# Designing a minibinder against a DOMON-like protein from Uliginosibacterium

The binder covers an exposed strand edge of the target, a DOMON-like domain-containing protein from Uliginosibacterium, together with the adjoining charged sheet face and nearby proline-rich loops. All structures and outcomes here come from computation, and none has been measured.

Target sequence: MKPHVLQPHPSVAAPSGLQIEFDCTQRADGSLSLRYRLEGEIADLRLPAPITSPGPSDGLWQRSCCELFVTEEGDAYREFNFSPSGEWAAYAFSGYRQRVAWQPTAAPQIRCSTNTAGIELRVELPGVLLPTTTKFHLSATAVIETRDGALSYWALHHAGERPDFHRRESFVLTLPDDSRQP

Starting binder, 66 residues: MKLKKIKEVLKIFEEKLKEKKLKDSEILLRWYKELKEEYESGEKTDDDEVILMGNPEGYRNYSIFE

Folding the sequences together gives this model.
Amino acid sequence: MKPHVLQPHPSVAAPSGLQIEFDCTQRADGSLSLRYRLEGEIADLRLPAPITSPGPSDGLWQRSCCELFVTEEGDAYREFNFSPSGEWAAYAFSGYRQRVAWQPTAAPQIRCSTNTAGIELRVELPGVLLPTTTKFHLSATAVIETRDGALSYWALHHAGERPDFHRRESFVLTLPDDSRQP
Amino acid sequence: MKLKKIKEVLKIFEEKLKEKKLKDSEILLRWYKELKEEYESGEKTDDDEVILMGNPEGYRNYSIFE
């Protein structure tokens, strides 16, 4: 199975040699299993360190983090942020950047692993946090901060001249996979 | 919090399984099985360090490494 490769937005310089891969599968219980794999010189990146008892936190996108956007019917969607620190965020939107109140009833679980080739973030996203549709349109993204404080923006697909993960045109991954198998 | 070598993480899981201290954590049991398969298949090696964060039942599950 081939992983998906996130592309850096061309408007902003990205760390040379960094590649970000993403996989997503839905488990029988309705949860999503996500994998973000960063390969390259991770010592040149500023990655939040794991913290004790991580909980939900706002503003995670101001540092390196991995994200998932999930749509359902209409203009509504949800955004999830996952930090290498174990912190996470979950937001609901009624339309493009129109945030609405939502109290998540469960927490994603995050596993981080590292080696000389890079870092991997695996996430179990409980099904109760997902829209109640039978089909999901998704976007996987990442914000990567380098040691000098510069940010780069990575996504399966970029739709505009500036980084904007909320653009509906970027939600190019479908689950369950609708393609008929060859 | 500090990442540990994957072999150390697997050993801790195996000790807790023998002591029946992982009894009600479906997520931790799943992660153990997956980490073990990743290690046995060579996807993860002795070069890998791992930390498990988050808790399906509360804060206690990943504290087995503290």
């Amino acid at each position: 199975m081939k992983p998906h490769v996130l592309q850096p937005h061309p408007s902003v310089a990205a760390p040379s040699g960094l590649q970000i891969e993403f996989d997503c599968t839905q488990r029988a219980d309705g949860s999503l299993s996500l994998r973000y794999r960063l390969e390259g010189e991770i010592a040149d990146l500023r990655l939040p360190a794991p913290i004790t008892s991580p909980g939900p936190s706002d503003g995670l996108w101001q540092r390196s983090c991995c994200e998932l956007f999930v749509t359902e019917e209409g203009d509504a969607y949800r955004e999830f942020n996952f930090s290498p620190s174990g912190e996470w965020a979950a937001y609901a939107f009624s339309g493009y950047r129109q945030r609405v109140a939502w109290q998540p009833t469960a927490a994603p679980q995050i596993r981080c692993s590292t080696n000389t080739a890079g870092i991997e973030l695996r996430v179990e996203l409980p099904g109760v946090l997902l829209p109640t549709t039978t089909k999901f349109h998704l976007s996987a993204t990442a914000v990567i901060e380098t040691r000098d404080g510069a940010l780069s923006y990575w996504a399966l697909h970029h739709a505009g001249e500036r980084p904007d993960f909320h653009r509906r045109e970027s939600f190019v991954l479908t689950l369950p996979d609708d393609s008929r198998q060859p | 919090m500090k990442l540990k070598k994957i072999k150390e993480v697997l050993k801790i899981f195996e000790e807790k399984l023998k002591e029946k201290k992982l009894k009600d954590s479906e997520i931790l049991l799943r992660w153990y099985k997956e980490l073990k398969e990743e290690y046995e298949s060579g996807e993860k090696t002795d070069d890998d360090e791992v930390i498990l964060m988050g808790n399906p039942e509360g804060y206690r599950n990943y504290s087995i490494f503290e």

The binder's first strand pairs with the target's edge: E49, I51 and M53 form backbone hydrogen bonds with target T114, C112 and I110, respectively. Its second helix lays I27, W31 and L35 across the sheet around target Q109 and R111, flanked by salt bridges. Every mutation below is in the binder, and each variant is compared with the working design, the best one so far.

## 1. W31->M/I51->F/G54->V

This variant is predicted to bind worse. In the helix, W31 spans target Q109, I110, R111 and E124, whereas methionine only grazes Q109. F51 keeps the strand pairing but loses side-chain packing on target C112, and loop position 54 stays peripheral. Losing the broad indole surface is a plausible cause.

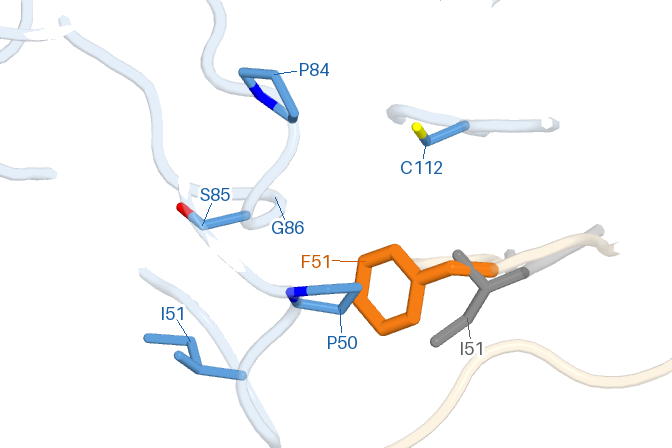
I51->F near target P50, I51 and C112, with the old side chain gray, the new one orange and target residues blue. These views use one predicted model apiece and draw its polar contacts as dashes; the description keeps to bonds found in a majority of the models.

## 2. E49->Y/I51->F

The modelled interface deteriorates. The binder shifts, both strand positions lose their backbone bonds to target T114 and C112, and binder M1 leaves the loop at target P50. Two aromatic rings introduced together may disturb the strand's seating.

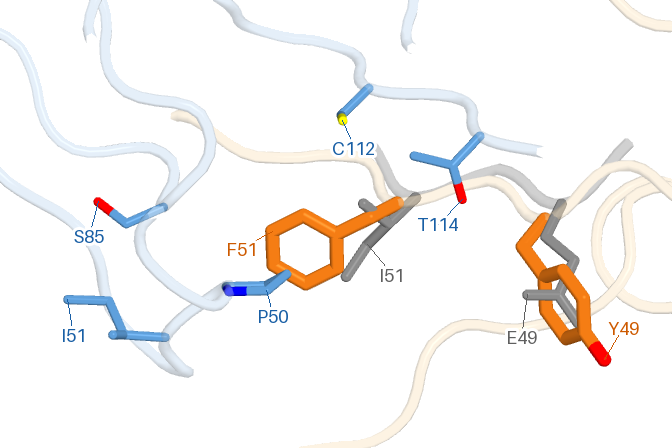
I51->F and E49->Y with target P50, C112 and T114.

## 3. L3->M/L28->S

Predicted binding is essentially unchanged. Near the binder's N-terminus, L3 rests on target T114, and the longer methionine also reaches C112. Helix position 28 makes no lasting contact as either residue. The added packing brings no net gain, and the starting design is retained.

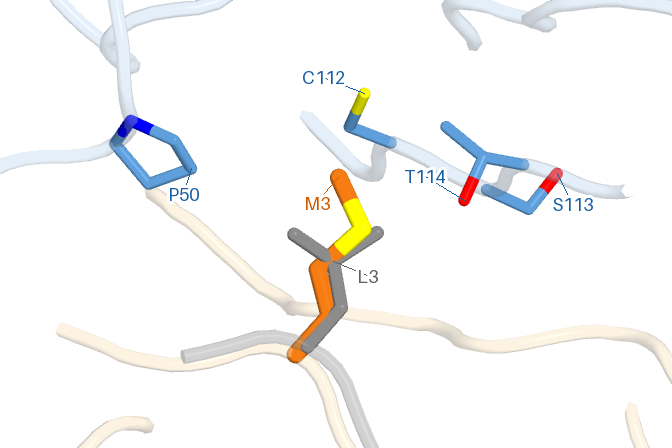
L3->M beside target C112, S113 and T114.

## 4. L28->S/I51->F/Y62->K

The result is a poorer predicted binder. F51 again keeps its backbone bond but loses packing on target C112, while binder V50 slips off target S113. K62, in the third strand, gives up tyrosine's faint touch on target S53 and P54, and S28 remains out of contact. A looser fit along the paired strand may be responsible.

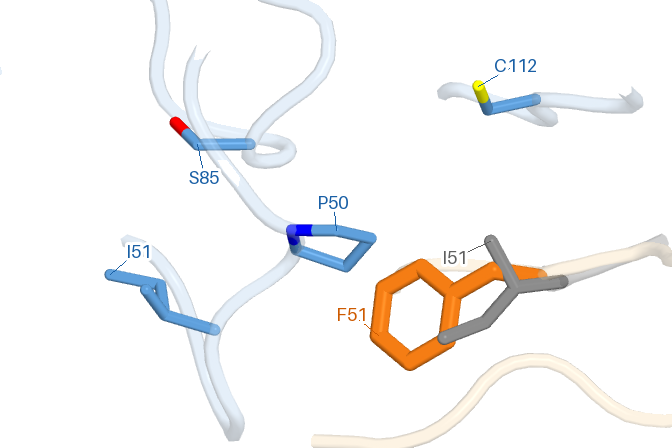
I51->F among target P50, I51, S85 and C112.

## 5. L35->D/E43->M

This pair is predicted to bind far worse. No reliable bound arrangement emerges, so only the old contacts offer clues. Helix residue L35 packs against target R111, and loop residue E43 forms a salt bridge with target R122. Aspartate might seem suited to arginine, but it lacks leucine's nonpolar surface and is a weak helix former. Methionine cannot replace the salt bridge.

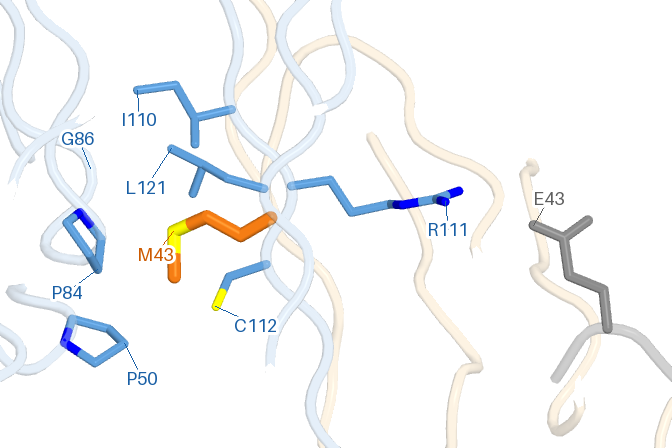
E43->M with target I110, R111 and C112, the variant overlaid on the earlier design's pose.

## 6. L3->M/E38->P/E49->Q

The modelled interface deteriorates sharply, and the binder's placement becomes uncertain. Proline removes the salt bridges from E38 to target R111 and R122 and probably distorts the helix. It is a likelier culprit than M3, tolerated earlier, or Q49, which could in principle keep the backbone bond to target T114.

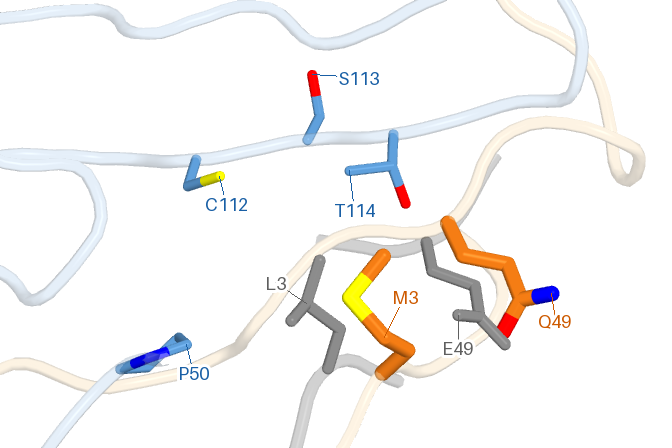
L3->M and E49->Q near target C112, S113 and T114, the variant overlaid on the earlier design's pose.

## 7. M1->S/V50->I/P56->H

Here too the variant is a much poorer predicted binder, with no dependable pose. The original residues all supply packing: M1 on target P50, I51 and T52, V50 on target R111 and S113, and binder P56 on target Q109. Shortening the first, enlarging the second and removing proline's rigidity could each contribute.

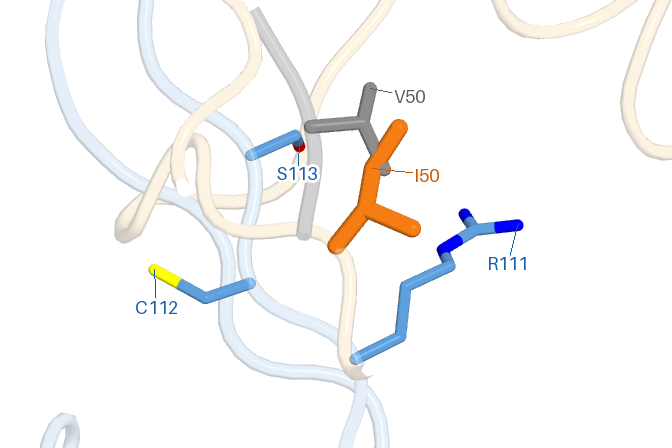
V50->I beside target R111, C112 and S113, the variant overlaid on the earlier design's pose.

## 8. I51->F/M53->T

The modelled interface is about as good as before. Threonine gives up methionine's packing on target P50, S85 and I110 but adds a hydrogen bond to the I110 backbone. F51 now reaches target S85 and G86, suggesting that a smaller neighbor makes room for its ring. Neither mutation is kept.

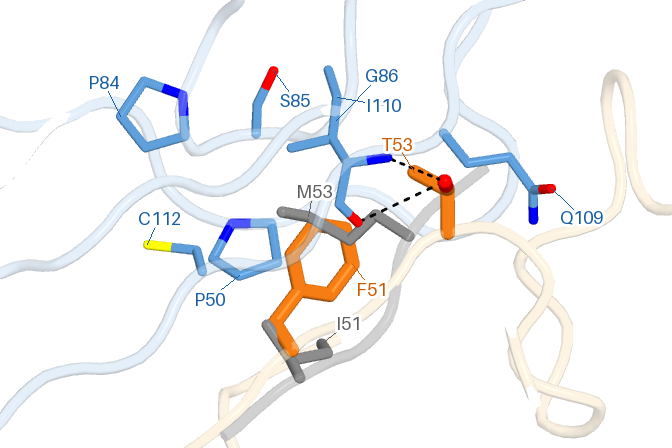
M53->T and I51->F near target P50, S85, G86 and I110.

## 9. L3->M/E49->Y/L52->V

This combination is predicted to bind better. M3 extends leucine's contact with target T114 to C112 and S113. Y49 preserves the backbone bond to target T114, and V52 still packs on target R111. Elsewhere, binder E34 gains a salt bridge to that arginine, and binder Y59 hydrogen-bonds to target W88 and P104.

Tyrosine and valine both favor strands, so they may steady the pairing edge, although no single mutation can be credited. All three enter the working design.

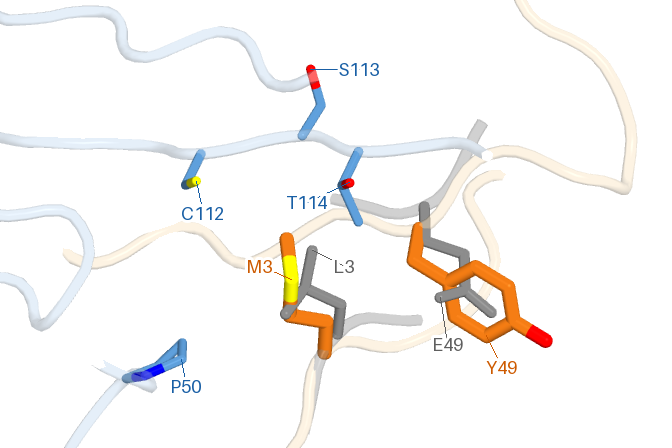
L3->M and E49->Y beside target C112, S113 and T114.

## 10. L35->D/V50->L

Predicted binding is far worse, and no convincing complex forms. In the working design, V50 only brushes target C112 and S113, while L35 packs on target R111. This second failure with D35 suggests that the position needs a nonpolar side chain, though leucine's weaker strand preference at 50 may also matter.

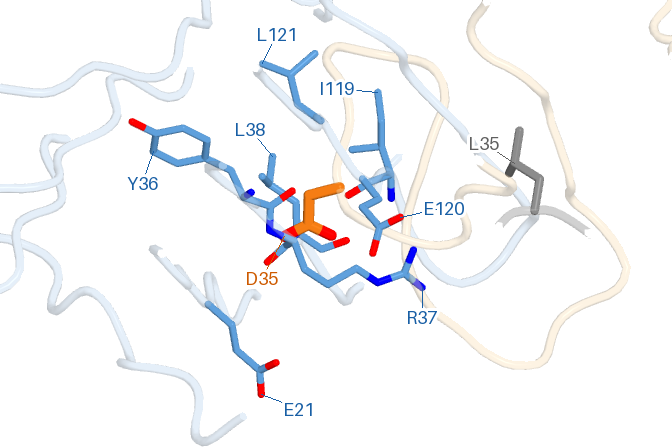
L35->D with target Y36, R37 and E120, the variant overlaid on the earlier design's pose.

## 11. R30->V/V50->I/E66->A

The variant is a poorer predicted binder. Helix residue R30 packs on target R27, despite their like charges, and forms a salt bridge with target E124; valine does neither. I50 touches the target as lightly as valine does, and terminal A66 loses a marginal contact with target T52 and S53. Binder M1 and R60 also lose packing on that loop, so the cost may be spread across both regions.

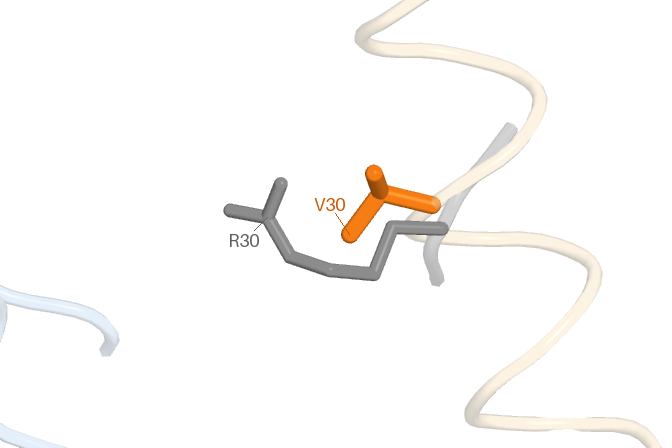
R30->V, with the old binder overlaid on the new pose and no target residue near enough to draw.

## 12. R30->Q/Y49->P/Y59->N

The modelled interface deteriorates severely, leaving no trustworthy pose. Proline lacks the amide hydrogen used in strand pairing, which threatens position 49's bond to target T114. Glutamine cannot form R30's salt bridge to target E124, and asparagine lacks the ring that Y59 lays on target P56 and T105. Any of these losses could matter.

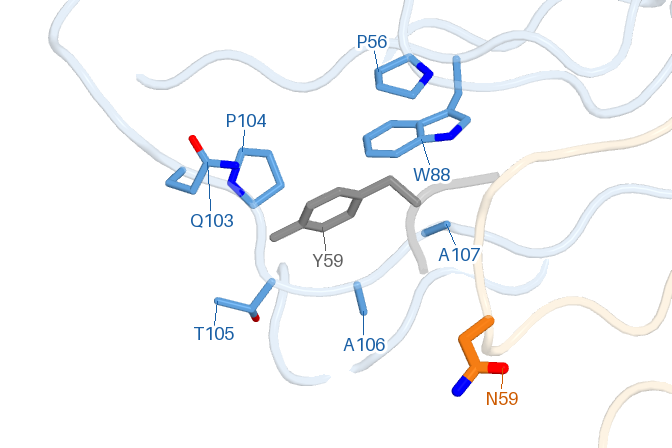
Y59->N near target P56, W88, P104 and T105, the variant overlaid on the earlier design's pose.

## 13. M53->Q/Y62->K

These mutations give a better predicted binder. M53 packs on target S85, G86 and I110. Glutamine keeps the strand pairing with I110, packs on target P54 and hydrogen-bonds to the backbones of target I51 and S85. K62 merely skims target S53, where tyrosine packs.

The new hydrogen bonds are the likelier benefit, since an amide can satisfy exposed loop backbone as methionine cannot. Both mutations are carried forward.

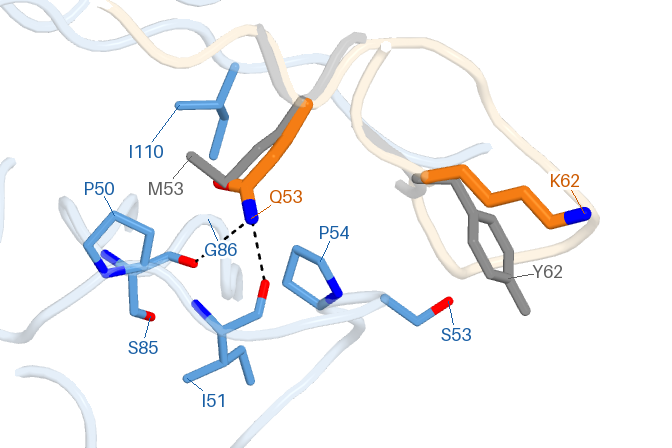
M53->Q and Y62->K near target I51, S53, P54, S85 and I110.

## 14. I27->M/L35->A

This variant is predicted to bind much worse. M27 retains isoleucine's contacts with target Q109 and E124, but A35 scarcely reaches target R111. Farther away, binder G54 loses its hydrogen bond to target Q109, and Y59 loses those to target W88 and P104. As with aspartate, removing leucine's bulk may unsettle the helix against the sheet.

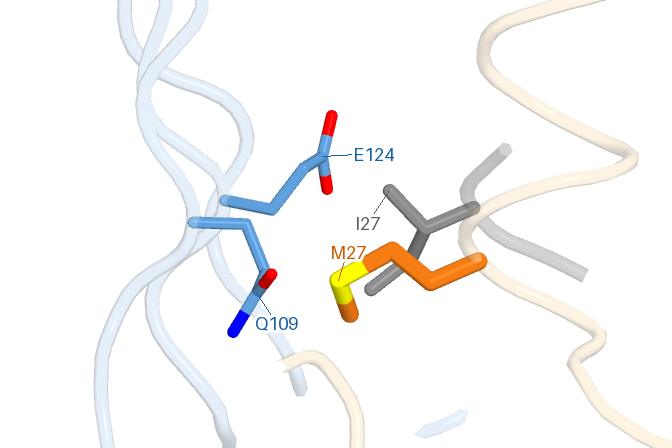
I27->M beside target Q109 and E124.

## 15. V52->L/P56->K

The modelled interface deteriorates. Restoring L52 preserves packing on target R111, while K56 keeps proline's contact with target Q109 and adds a hydrogen bond to the target A107 backbone. These local contacts do not explain the decline. Binder Y59, however, loses its hold on target P56 and W88, perhaps because its loop is less well organized.

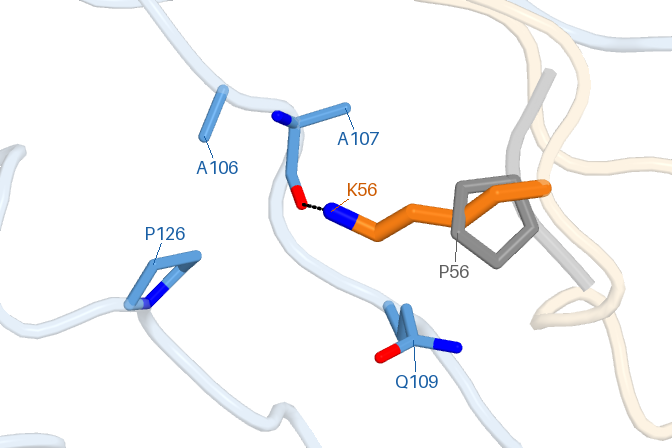
P56->K near target A106, A107 and Q109.

## 16. R30->Y/E38->G/I51->M

The result is a far poorer predicted binder that adopts a different pose. Y30 lies against target Y96 and R167, M51 meets target R99 instead of pairing with C112, and G38 has no stable contact. Removing the helix's salt bridges to target E124 and R122, while introducing a flexible glycine, probably undermines the original arrangement.

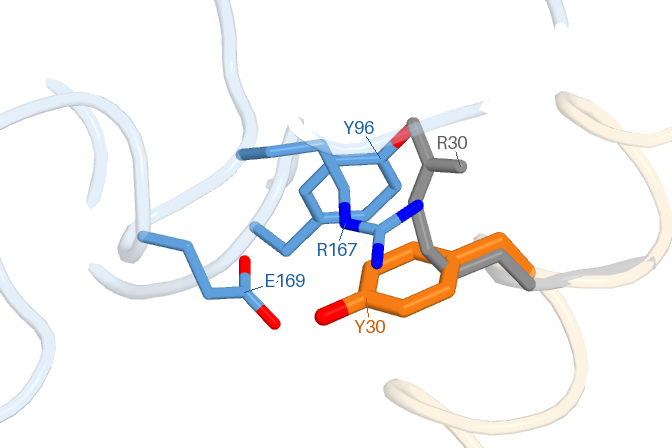
R30->Y near target Y96, R167 and E169, with the old binder overlaid on the new pose.

## 17. W31->M/I51->F/R60->K

Predicted binding is worse. M31 keeps only target Q109 from tryptophan's broad footprint. K60, in the third strand, loses arginine's hydrogen bond to the target S53 backbone and its packing on target P54 and G55. F51 reaches target S85 and G86, but binder Q53 loses its bond to target I51, suggesting competition for space. The working design stands.

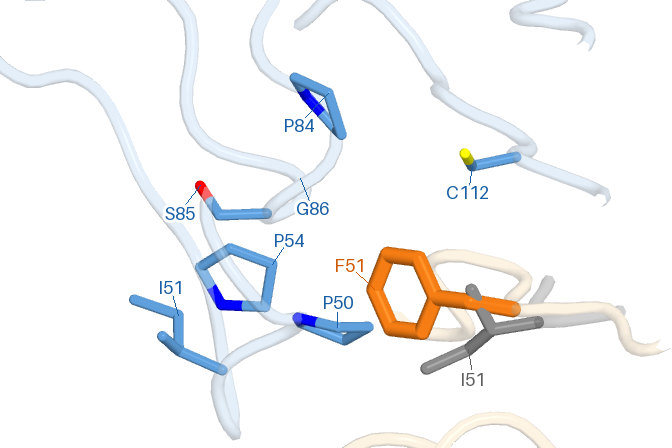
I51->F among target P50, I51, S85 and G86.

## What this target wants from a binder

The best design is variant 13, carrying L3->M/E49->Y/L52->V/M53->Q/Y62->K. It is predicted to bind far better than the start, with a confidently modelled interface.

Final binder: MKMKKIKEVLKIFEEKLKEKKLKDSEILLRWYKELKEEYESGEKTDDDYVIVQGNPEGYRNKSIFE

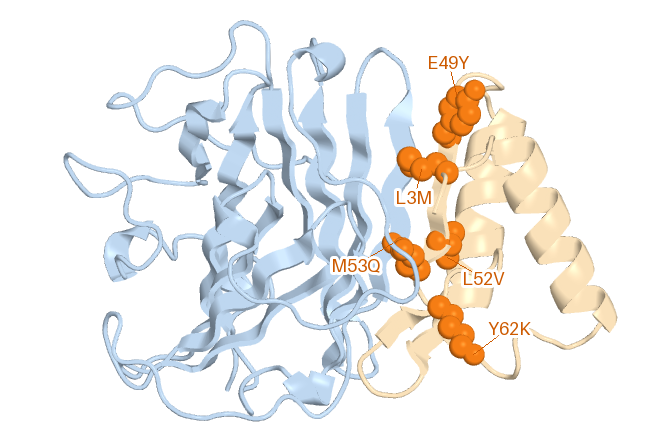
The whole final complex, with the target pale blue, the binder pale orange and the side chains that differ from the start as orange spheres.

Because mutations were always combined, preferences at individual positions are inferences. The predictions favor an intact binder strand at 49 to 53, paired with target T114, C112 and I110. Strand-forming Y49, V50, I51 and V52 suit it, with Q53 offering an amide to the neighboring loop backbones. Phenylalanine at 51 never accompanies an improvement, and breaks even only beside the smaller T53.

On the helix, the models favor a broad aromatic at 31 and a bulky aliphatic residue at 35, both against target R111. Around them, binder R30 complements target E124, while binder E34 and E38 complement target R111 and R122. At the margins, the favored design packs M1 and M3 on the target, keeps a rigid P56, and engages the target's loops through aromatic Y59 and the guanidinium of R60.

The predictions argue against shrinking or charging position 35, trimming W31, removing the helix's salt bridges, and placing proline or glycine at 38 or proline in the pairing strand.